User: The target is a YpeB-like protein with protease inhibitory function, from Shinella.

Target sequence: MRKGLFAAAFTAVLAVSTGAARADELIESYGAYIGQDDLYNSSNERLTQPWQVIRQDRANVHRFGVRQPGDDLDSFFASPRNRELAERMIRAGRIERSAARRLLDGDVQIYVEIWRGAGGDYINISVN

Starting minibinder: SNDEFVKGIVAYGADFKDEKQGEERSIRYVKAAFGDKAEPYIKEFKKRFKKEIKKKKAAEKKNQ

Modelled complex:
């Protein structure tokens, strides 16, 4: 311990690799517009889970180069592997119940945050 | 660019199992994206989509 820390040992701060300090890292964030047709896959099946919609939307952007107003181009989902992992990452993150309902109803702008934590990557989704 | 958008939406529609559904969804996607300005994009899409579907069917026949 350094000078002045012997009494406040819990200020463990500085070194321990003081893991607490580090915290999850925001890798990327992006906006996307989810229209009605983003709610269906190429077999014309209605998507019922937020992660399915996110994966479909990003596949449309990256596989077909299709972007509409409100869509950002992200880097993370340029990787097909990352698109395959979208379910796990979205399940590990957070989306409010009301936001999930609005996303699945479509015609909505969403905000997606991709985070890296000690337990792996996860995704938070909000509706604007 | 508009040309890149139309090229992309044609590929999107052609990825559908049912070409009629692919066409319908592509047109709705264009309408959702461009609103009152969608007509010229729809017209160009239909032209290119018909050609792309013919090309897809020809390629499938070759692989049989």
């Amino acid at each position: 311990m350094r000078k002045g820390l012997f009494a406040a040992a819990f200020t463990a701060v500085l070194a321990v690799s003081t893991g607490a300090a580090r915290a999850d890292e925001l890798i990327e964030s992006y906006g996307a517009y989810i229209g009605q047709d983003d709610l269906y896959n190429s077999s014309n099946e209605r998507l019922t889970q937020p992660w399915q919609v996110i994966r479909q939307d990003r596949a449309n952007v990256h596989r077909f180069g299709v972007r509409q107003p409100g869509d950002d181009l992200d880097s993370f989902f340029a990787s097909p592997r990352n698109r395959e992992l979208a379910e796990r990452m979205i399940r590990a993150g957070r989306i409010e119940r009301s936001a999930a309902r609005r996303l699945l109803d479509g015609d909505v702008q969403i905000y997606v945050e991709i985070w890296r934590g000690a337990g792996g990557d996860y995704i938070n989704i909000s509706v604007n | 660019s508009n040309d890149e958008f139309v090229k992309g939406i044609v590929a999107y529609g052609a990825d559908f199992k049912d070409e009629k559904q692919g066409e319908e969804r592509s047109i709705r996607y264009v309408k959702a994206a461009f609103g009152d300005k969608a007509e010229p994009y729809i017209k160009e899409f239909k032209k290119r989509f018909k050609k792309e579907i013919k090309k897809k069917k020809a390629a499938e026949k070759k692989n049989q």

All structures and binding effects here are computed predictions that experiments would still have to confirm.

In the first trial, does mutating the binder from R to S at position 25 bring about stronger binding?

Expert: No, predicted binding weakens sharply. R25, in the binder's second helix, lies against target D37 and Y40, forms a salt bridge with D37 and hydrogen bonds to target N44. With serine, the binder has no reliable placement, probably because this side chain lacks arginine's reach and charge. The starting design remains the template, the best design so far, on which each mutation is made.

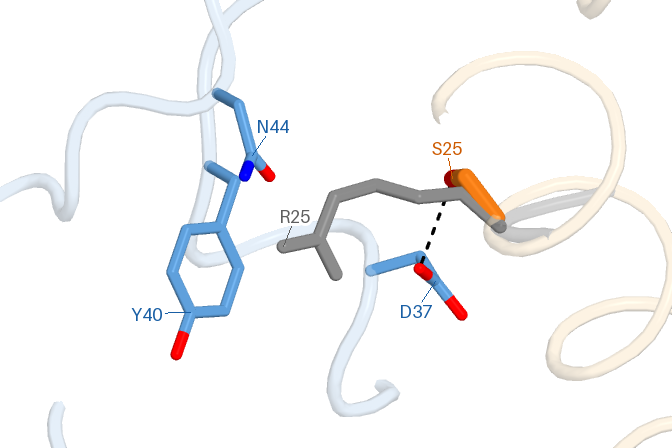
R to S at position 25, with the old side chain gray, the new one orange and target D37, Y40 and N44 blue. Here and below, any dashes link polar atoms that lie close in one sampled model; the text follows the consensus of the predictions, so the two can differ.

User: How does R to D at position 25 change affinity for the target?

Expert: It is predicted to lower it greatly. No dependable bound arrangement emerges. Aspartate puts a negative charge where arginine pairs with target D37, so repulsion may add to the loss of the salt bridge.

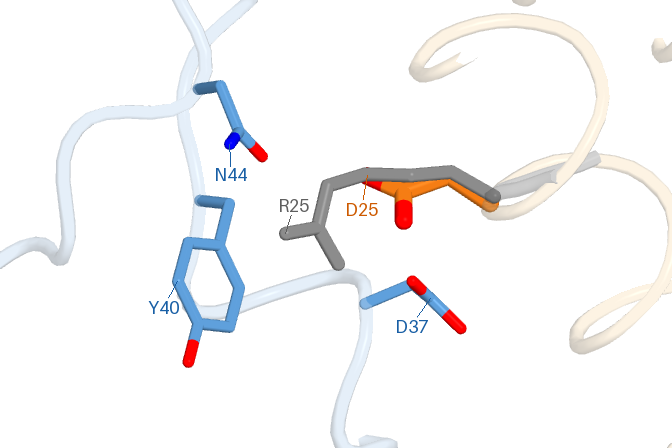
R to D at position 25, laid onto the template's pose beside target D37, Y40 and N44.

User: Quick sanity check on G to M at position 8: gain, loss, or wash?

Expert: A large predicted loss. G8, in the binder's first helix, only grazes target F64 and V66, and with methionine the binder's placement becomes uncertain. Glycine has no side chain, so its value may lie in letting the helix sit close to the target.

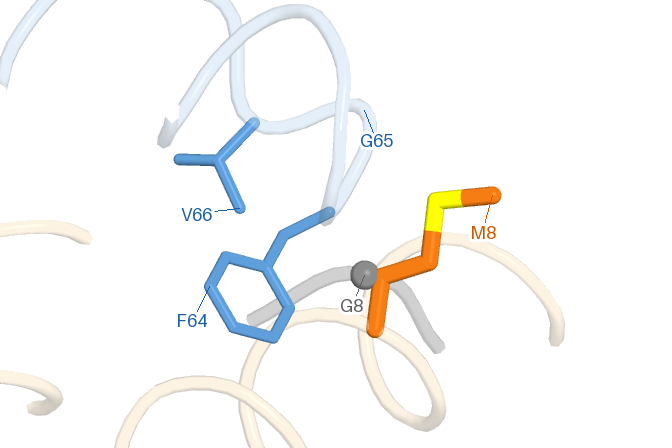
G to M at position 8, with target F64, G65 and V66.

User: If we change R to I at position 25, does the binder hold onto the target any differently?

Expert: Yes, it is predicted to lose much of its hold. The complex can no longer be modelled with confidence. Isoleucine offers hydrocarbon for packing, but cannot reproduce arginine's salt bridge to target D37 or its hydrogen bond to target N44.

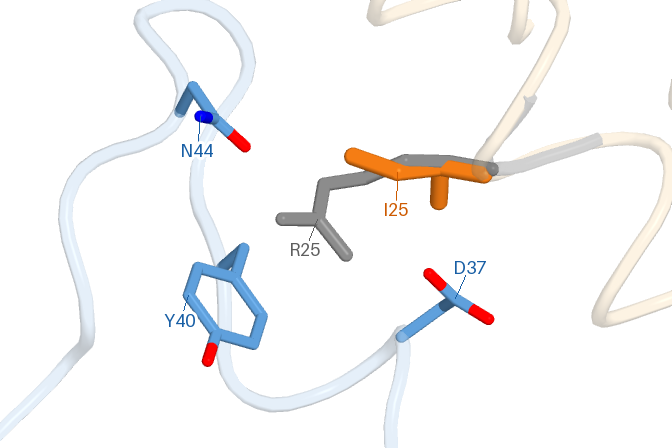
R to I at position 25, overlaid on the template's pose with target D37, Y40 and N44.

User: Does R to Q at position 25 give stronger binding than the template's?

Expert: No, computed binding is far weaker. Again there is no trustworthy pose. Glutamine can donate hydrogen bonds, but it is neutral and shorter than arginine, which suggests that polarity alone is not enough beside target D37 and N44.

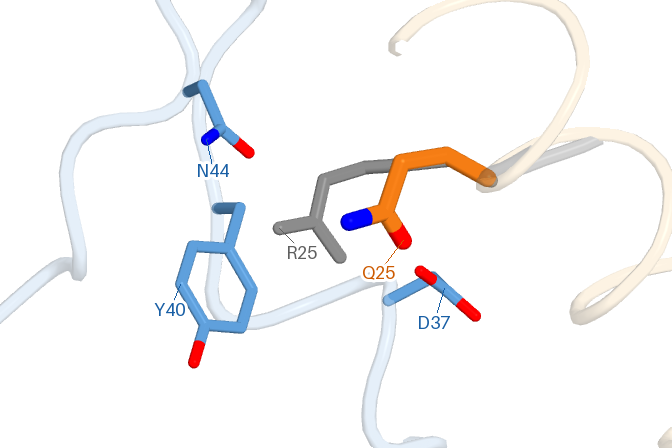
R to Q at position 25, placed on the template's pose near target D37, Y40 and N44.

User: How does D to F at position 15 affect affinity?

Expert: It raises predicted affinity, and this variant becomes the template. D15, in the binder's first helix, forms a salt bridge with target R63 and touches target F64. Phenylalanine gives up that bridge and rests against target S42 and F64. Elsewhere, binder R25 gains a hydrogen bond to the backbone of target Y40 but loses its salt bridge to D37, and binder K17 loses its backbone hydrogen bond with target S42. An uncharged residue may suit this spot because burying a charge beside an aromatic ring is costly.

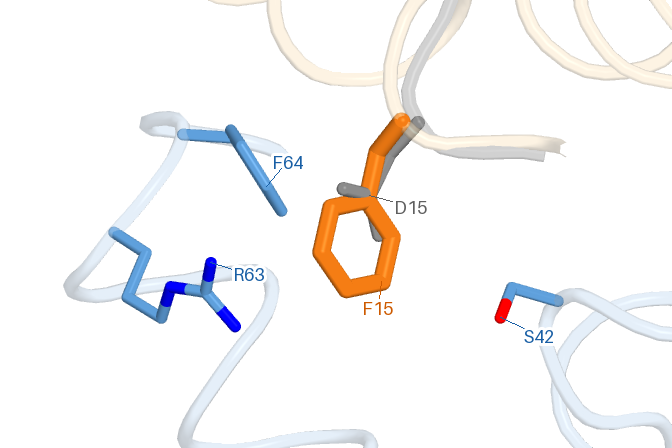
D to F at position 15, with target S42, R63 and F64.

User: Is F to P at position 16 a gain, a loss, or a wash?

Expert: A predicted wash, so the template keeps F16. This binder loop residue leans on target S42, which proline only brushes. The pose shifts: binder K17 gains hydrogen bonds to target S42 and S43, and binder Q21 to target N44. Meanwhile binder R25 loses its packing against target D37 and its hydrogen bonds to the target's Y40 backbone and N44. These changes may roughly cancel.

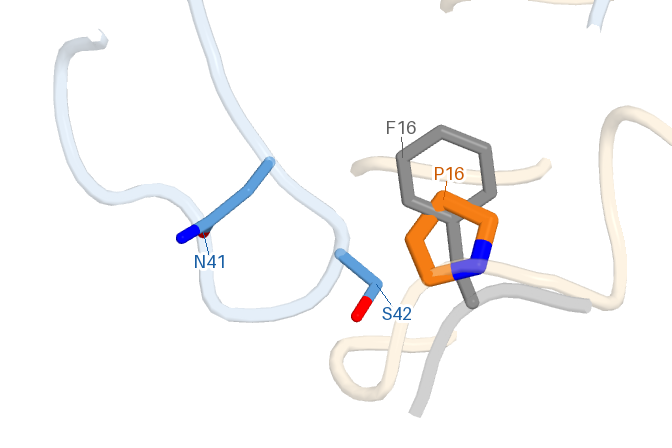
F to P at position 16, with target N41 and S42.

User: If we swap in F to Y at position 5, does the binder hold on any differently?

Expert: Yes, it is predicted to hold on far better, and Y5 joins the template. In the binder's first helix, both the old and the new ring make only glancing contact with target G65. Tyrosine adds a hydroxyl group, but the contacts do not explain so large a gain.

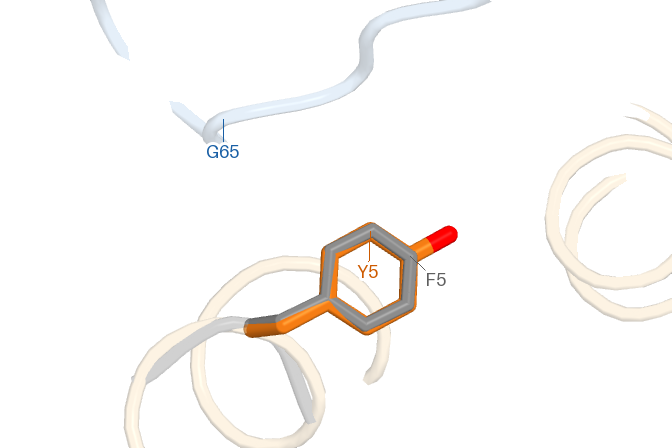
F to Y at position 5, with target G65.

User: Does R to Y at position 28 strengthen binding?

Expert: No, modelled binding weakens greatly. R28, in the binder's second helix, sits against target D37 and forms a salt bridge with it. Tyrosine leaves the binder without a convincing placement, plausibly because a neutral ring cannot replace that charge pairing.

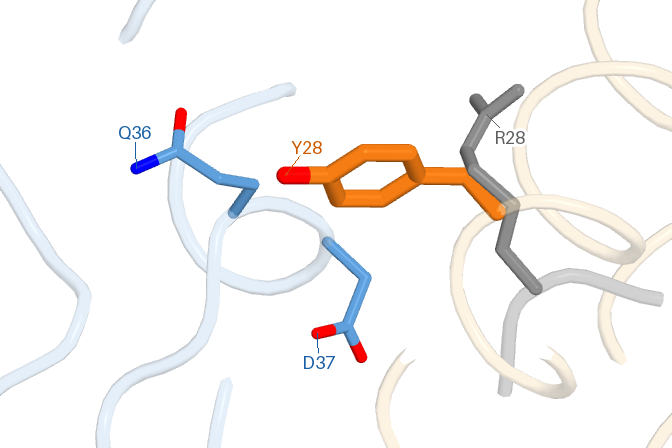
R to Y at position 28, with target Q36 and D37.

User: What does G to W at position 8 do to affinity?

Expert: Expected affinity falls steeply. Binder G8 lies just within reach of target F64, and the tryptophan variant has no reliable pose. As with methionine, a bulky side chain probably crowds the target and keeps the helix from settling.

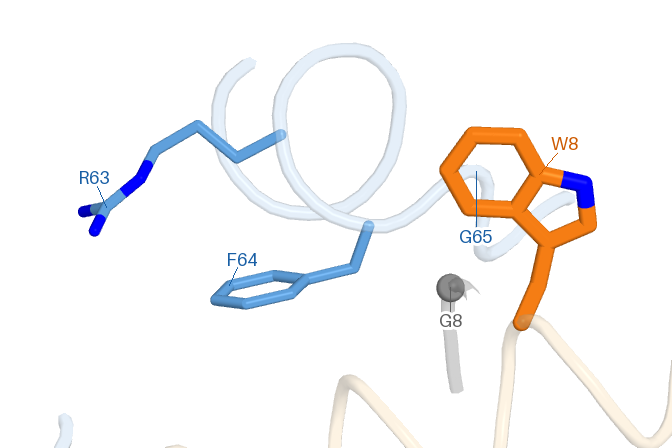
G to W at position 8, with target R63, F64 and G65.

User: Quick check on K to S at position 17: gain, loss, or wash?

Expert: A predicted loss. K17, in the binder's loop, has only faint contact with target S42 in this template. Serine makes a backbone-to-backbone hydrogen bond with S42, but binder R25 loses its hydrogen bond to the backbone of target N41. That trade may be unfavorable, so a new bond at the mutated site does not guarantee a gain.

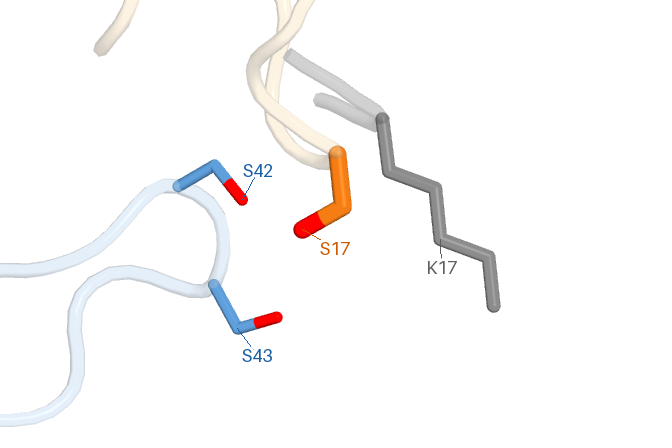
K to S at position 17, with target S42 and S43.

User: With A to Y at position 33, does the binder grip the target any differently?

Expert: Not really; the predicted grip is about the same, and A33 stays. This alanine in the binder's second helix skims target R67 and P69. Tyrosine makes fuller contact with R67, and binder F15 gains contact with target R63, but the extra packing seems to add little.

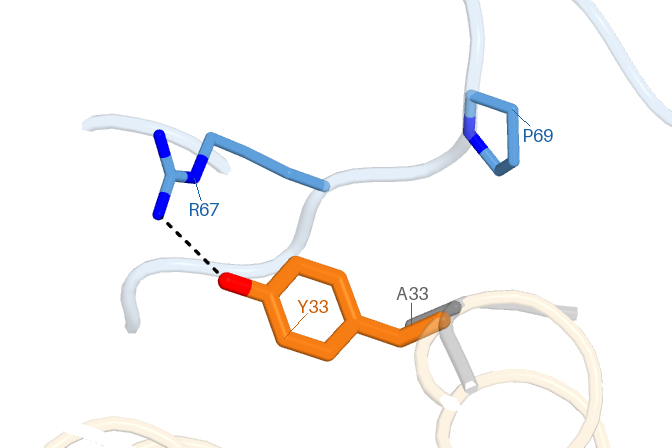
A to Y at position 33, with target R67 and P69.

User: Does Y to R at position 29 bring about stronger binding than the template's?

Expert: No, predicted binding is much weaker. Y29, in the binder's second helix, nestles against target D37, V66 and Q68 and hydrogen bonds to target D38. Arginine forms a salt bridge with D38 and still meets V66, but loses the packing against D37 and Q68. The new charge pair apparently cannot make up for the ring's broad fit.

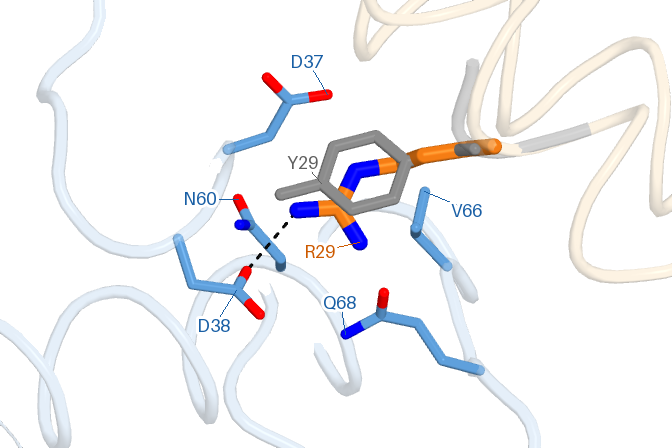
Y to R at position 29, with target D37, D38, N60, V66 and Q68.

User: How does Y to P at position 12 change affinity?

Expert: It lowers computed affinity drastically. Y12, in the binder's first helix, lies across target N60, F64 and V66, whereas the proline variant cannot be placed with confidence. Proline removes the aromatic surface and tends to break helices, and either effect could be responsible.

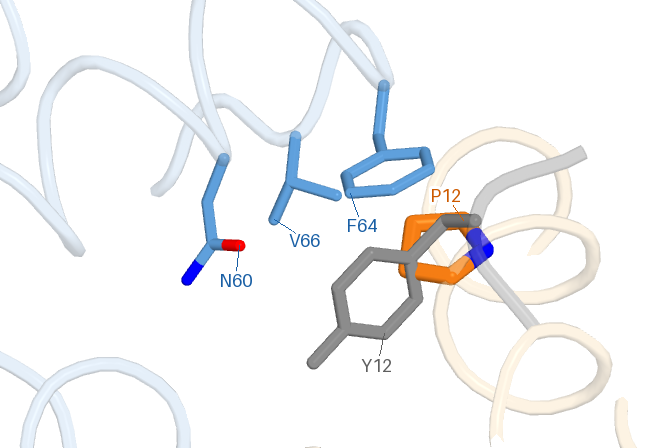
Y to P at position 12, with target N60, F64 and V66.

User: And R to L at position 25: gain, loss, or wash?

Expert: A heavy loss in the predictions. In this template, binder R25 contacts target D37 and Y40, has its salt bridge to D37 again, and hydrogen bonds to the target backbone at Y40 and N41. Leucine yields no dependable pose. It suits helices well, so the likelier problem is losing arginine's charged, hydrogen-bonding tip.

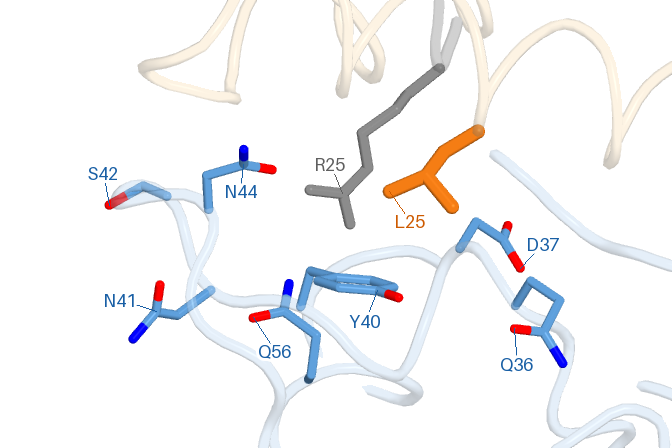
R to L at position 25, with target residues including D37, Y40, N41 and N44.

User: If we swap in Y to L at position 29, does the binder's hold change?

Expert: Yes, it is expected to loosen. Leucine keeps tyrosine's contacts with target V66 and Q68, but loses the packing against target D37 and the hydrogen bond to D38. The setback is smaller than with arginine, perhaps because more of the packing survives.

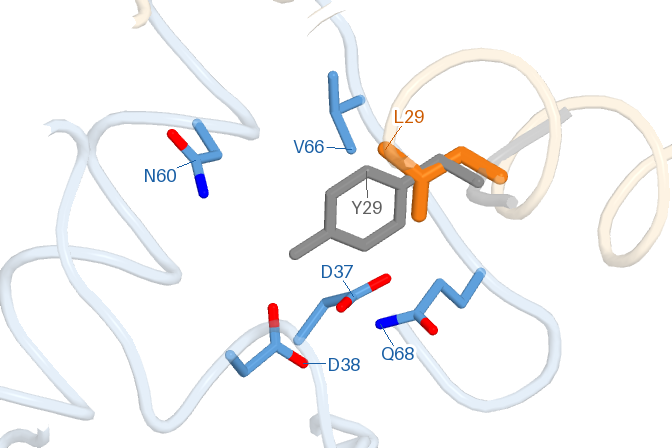
Y to L at position 29, with target D37, D38, N60, V66 and Q68.

User: Does F to H at position 16 make binding stronger?

Expert: Yes, stronger binding is predicted, and H16 enters the template. Histidine rests against target S42, as phenylalanine does. Binder K17 regains its backbone hydrogen bond with S42, while binder R25 loses its packing and hydrogen bond with target Y40. A smaller, more polar ring may suit this polar target loop, though the contacts do not settle the cause.

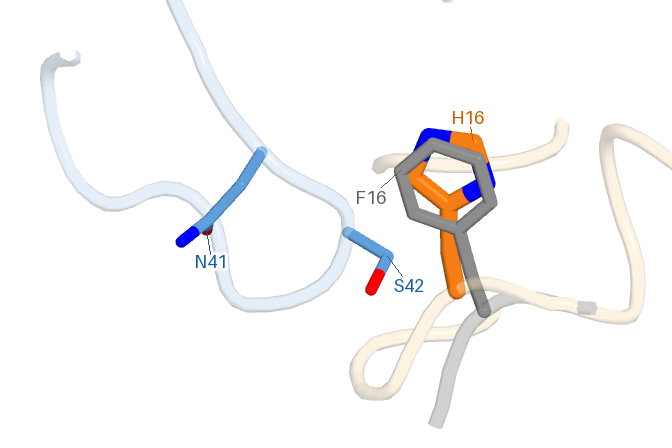
F to H at position 16, with target N41 and S42.

User: How does F to S at position 15 change affinity for the target?

Expert: It leaves predicted affinity about unchanged, so the template keeps F15. Phenylalanine presses against target S42, R63 and F64, while serine only just reaches S42 and F64. The earlier gain at this position may therefore owe more to removing aspartate than to adding a ring, although the two trials use different templates.

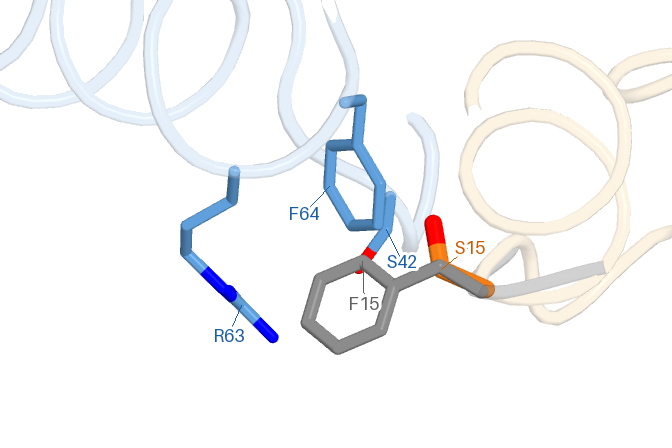
F to S at position 15, with target S42, R63 and F64.

User: Which design comes out best overall?

Expert: The one combining F to Y at position 5, D to F at position 15 and F to H at position 16. It is predicted to bind far better than the starting design, with a confidently modelled interface.

Its sequence: SNDEYVKGIVAYGAFHKDEKQGEERSIRYVKAAFGDKAEPYIKEFKKRFKKEIKKKKAAEKKNQ

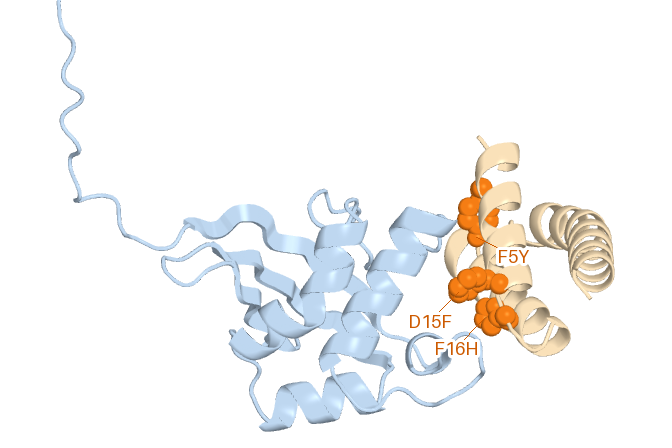
The whole final complex, with the target pale blue, the binder pale orange and the side chains that differ from the start as orange spheres.

User: What does this target want from a binder?

Expert: On the binder's second helix, the predictions favor arginines at positions 25 and 28, both pairing with target D37, with R25 also hydrogen bonding to target N44 and the N41 backbone. They favor tyrosine at 29, whose ring covers target D37, V66 and Q68 and which hydrogen bonds to D38.

On the first helix, binder A11 and the aromatic Y12 meet the patch around target F64. The predictions prefer glycine to bulky residues at 8, an uncharged residue, large or small, at 15, and tyrosine over phenylalanine at 5, for reasons the contacts leave open. Along the target's polar loop, binder H16 and the K17 backbone meet S42 and binder Q21 meets N44, with histidine the best of the residues tried at 16.

The predictions argue against neutral or acidic replacements at binder position 25, tyrosine at 28, bulk at 8, proline at 12, serine at 17, and arginine or leucine at 29.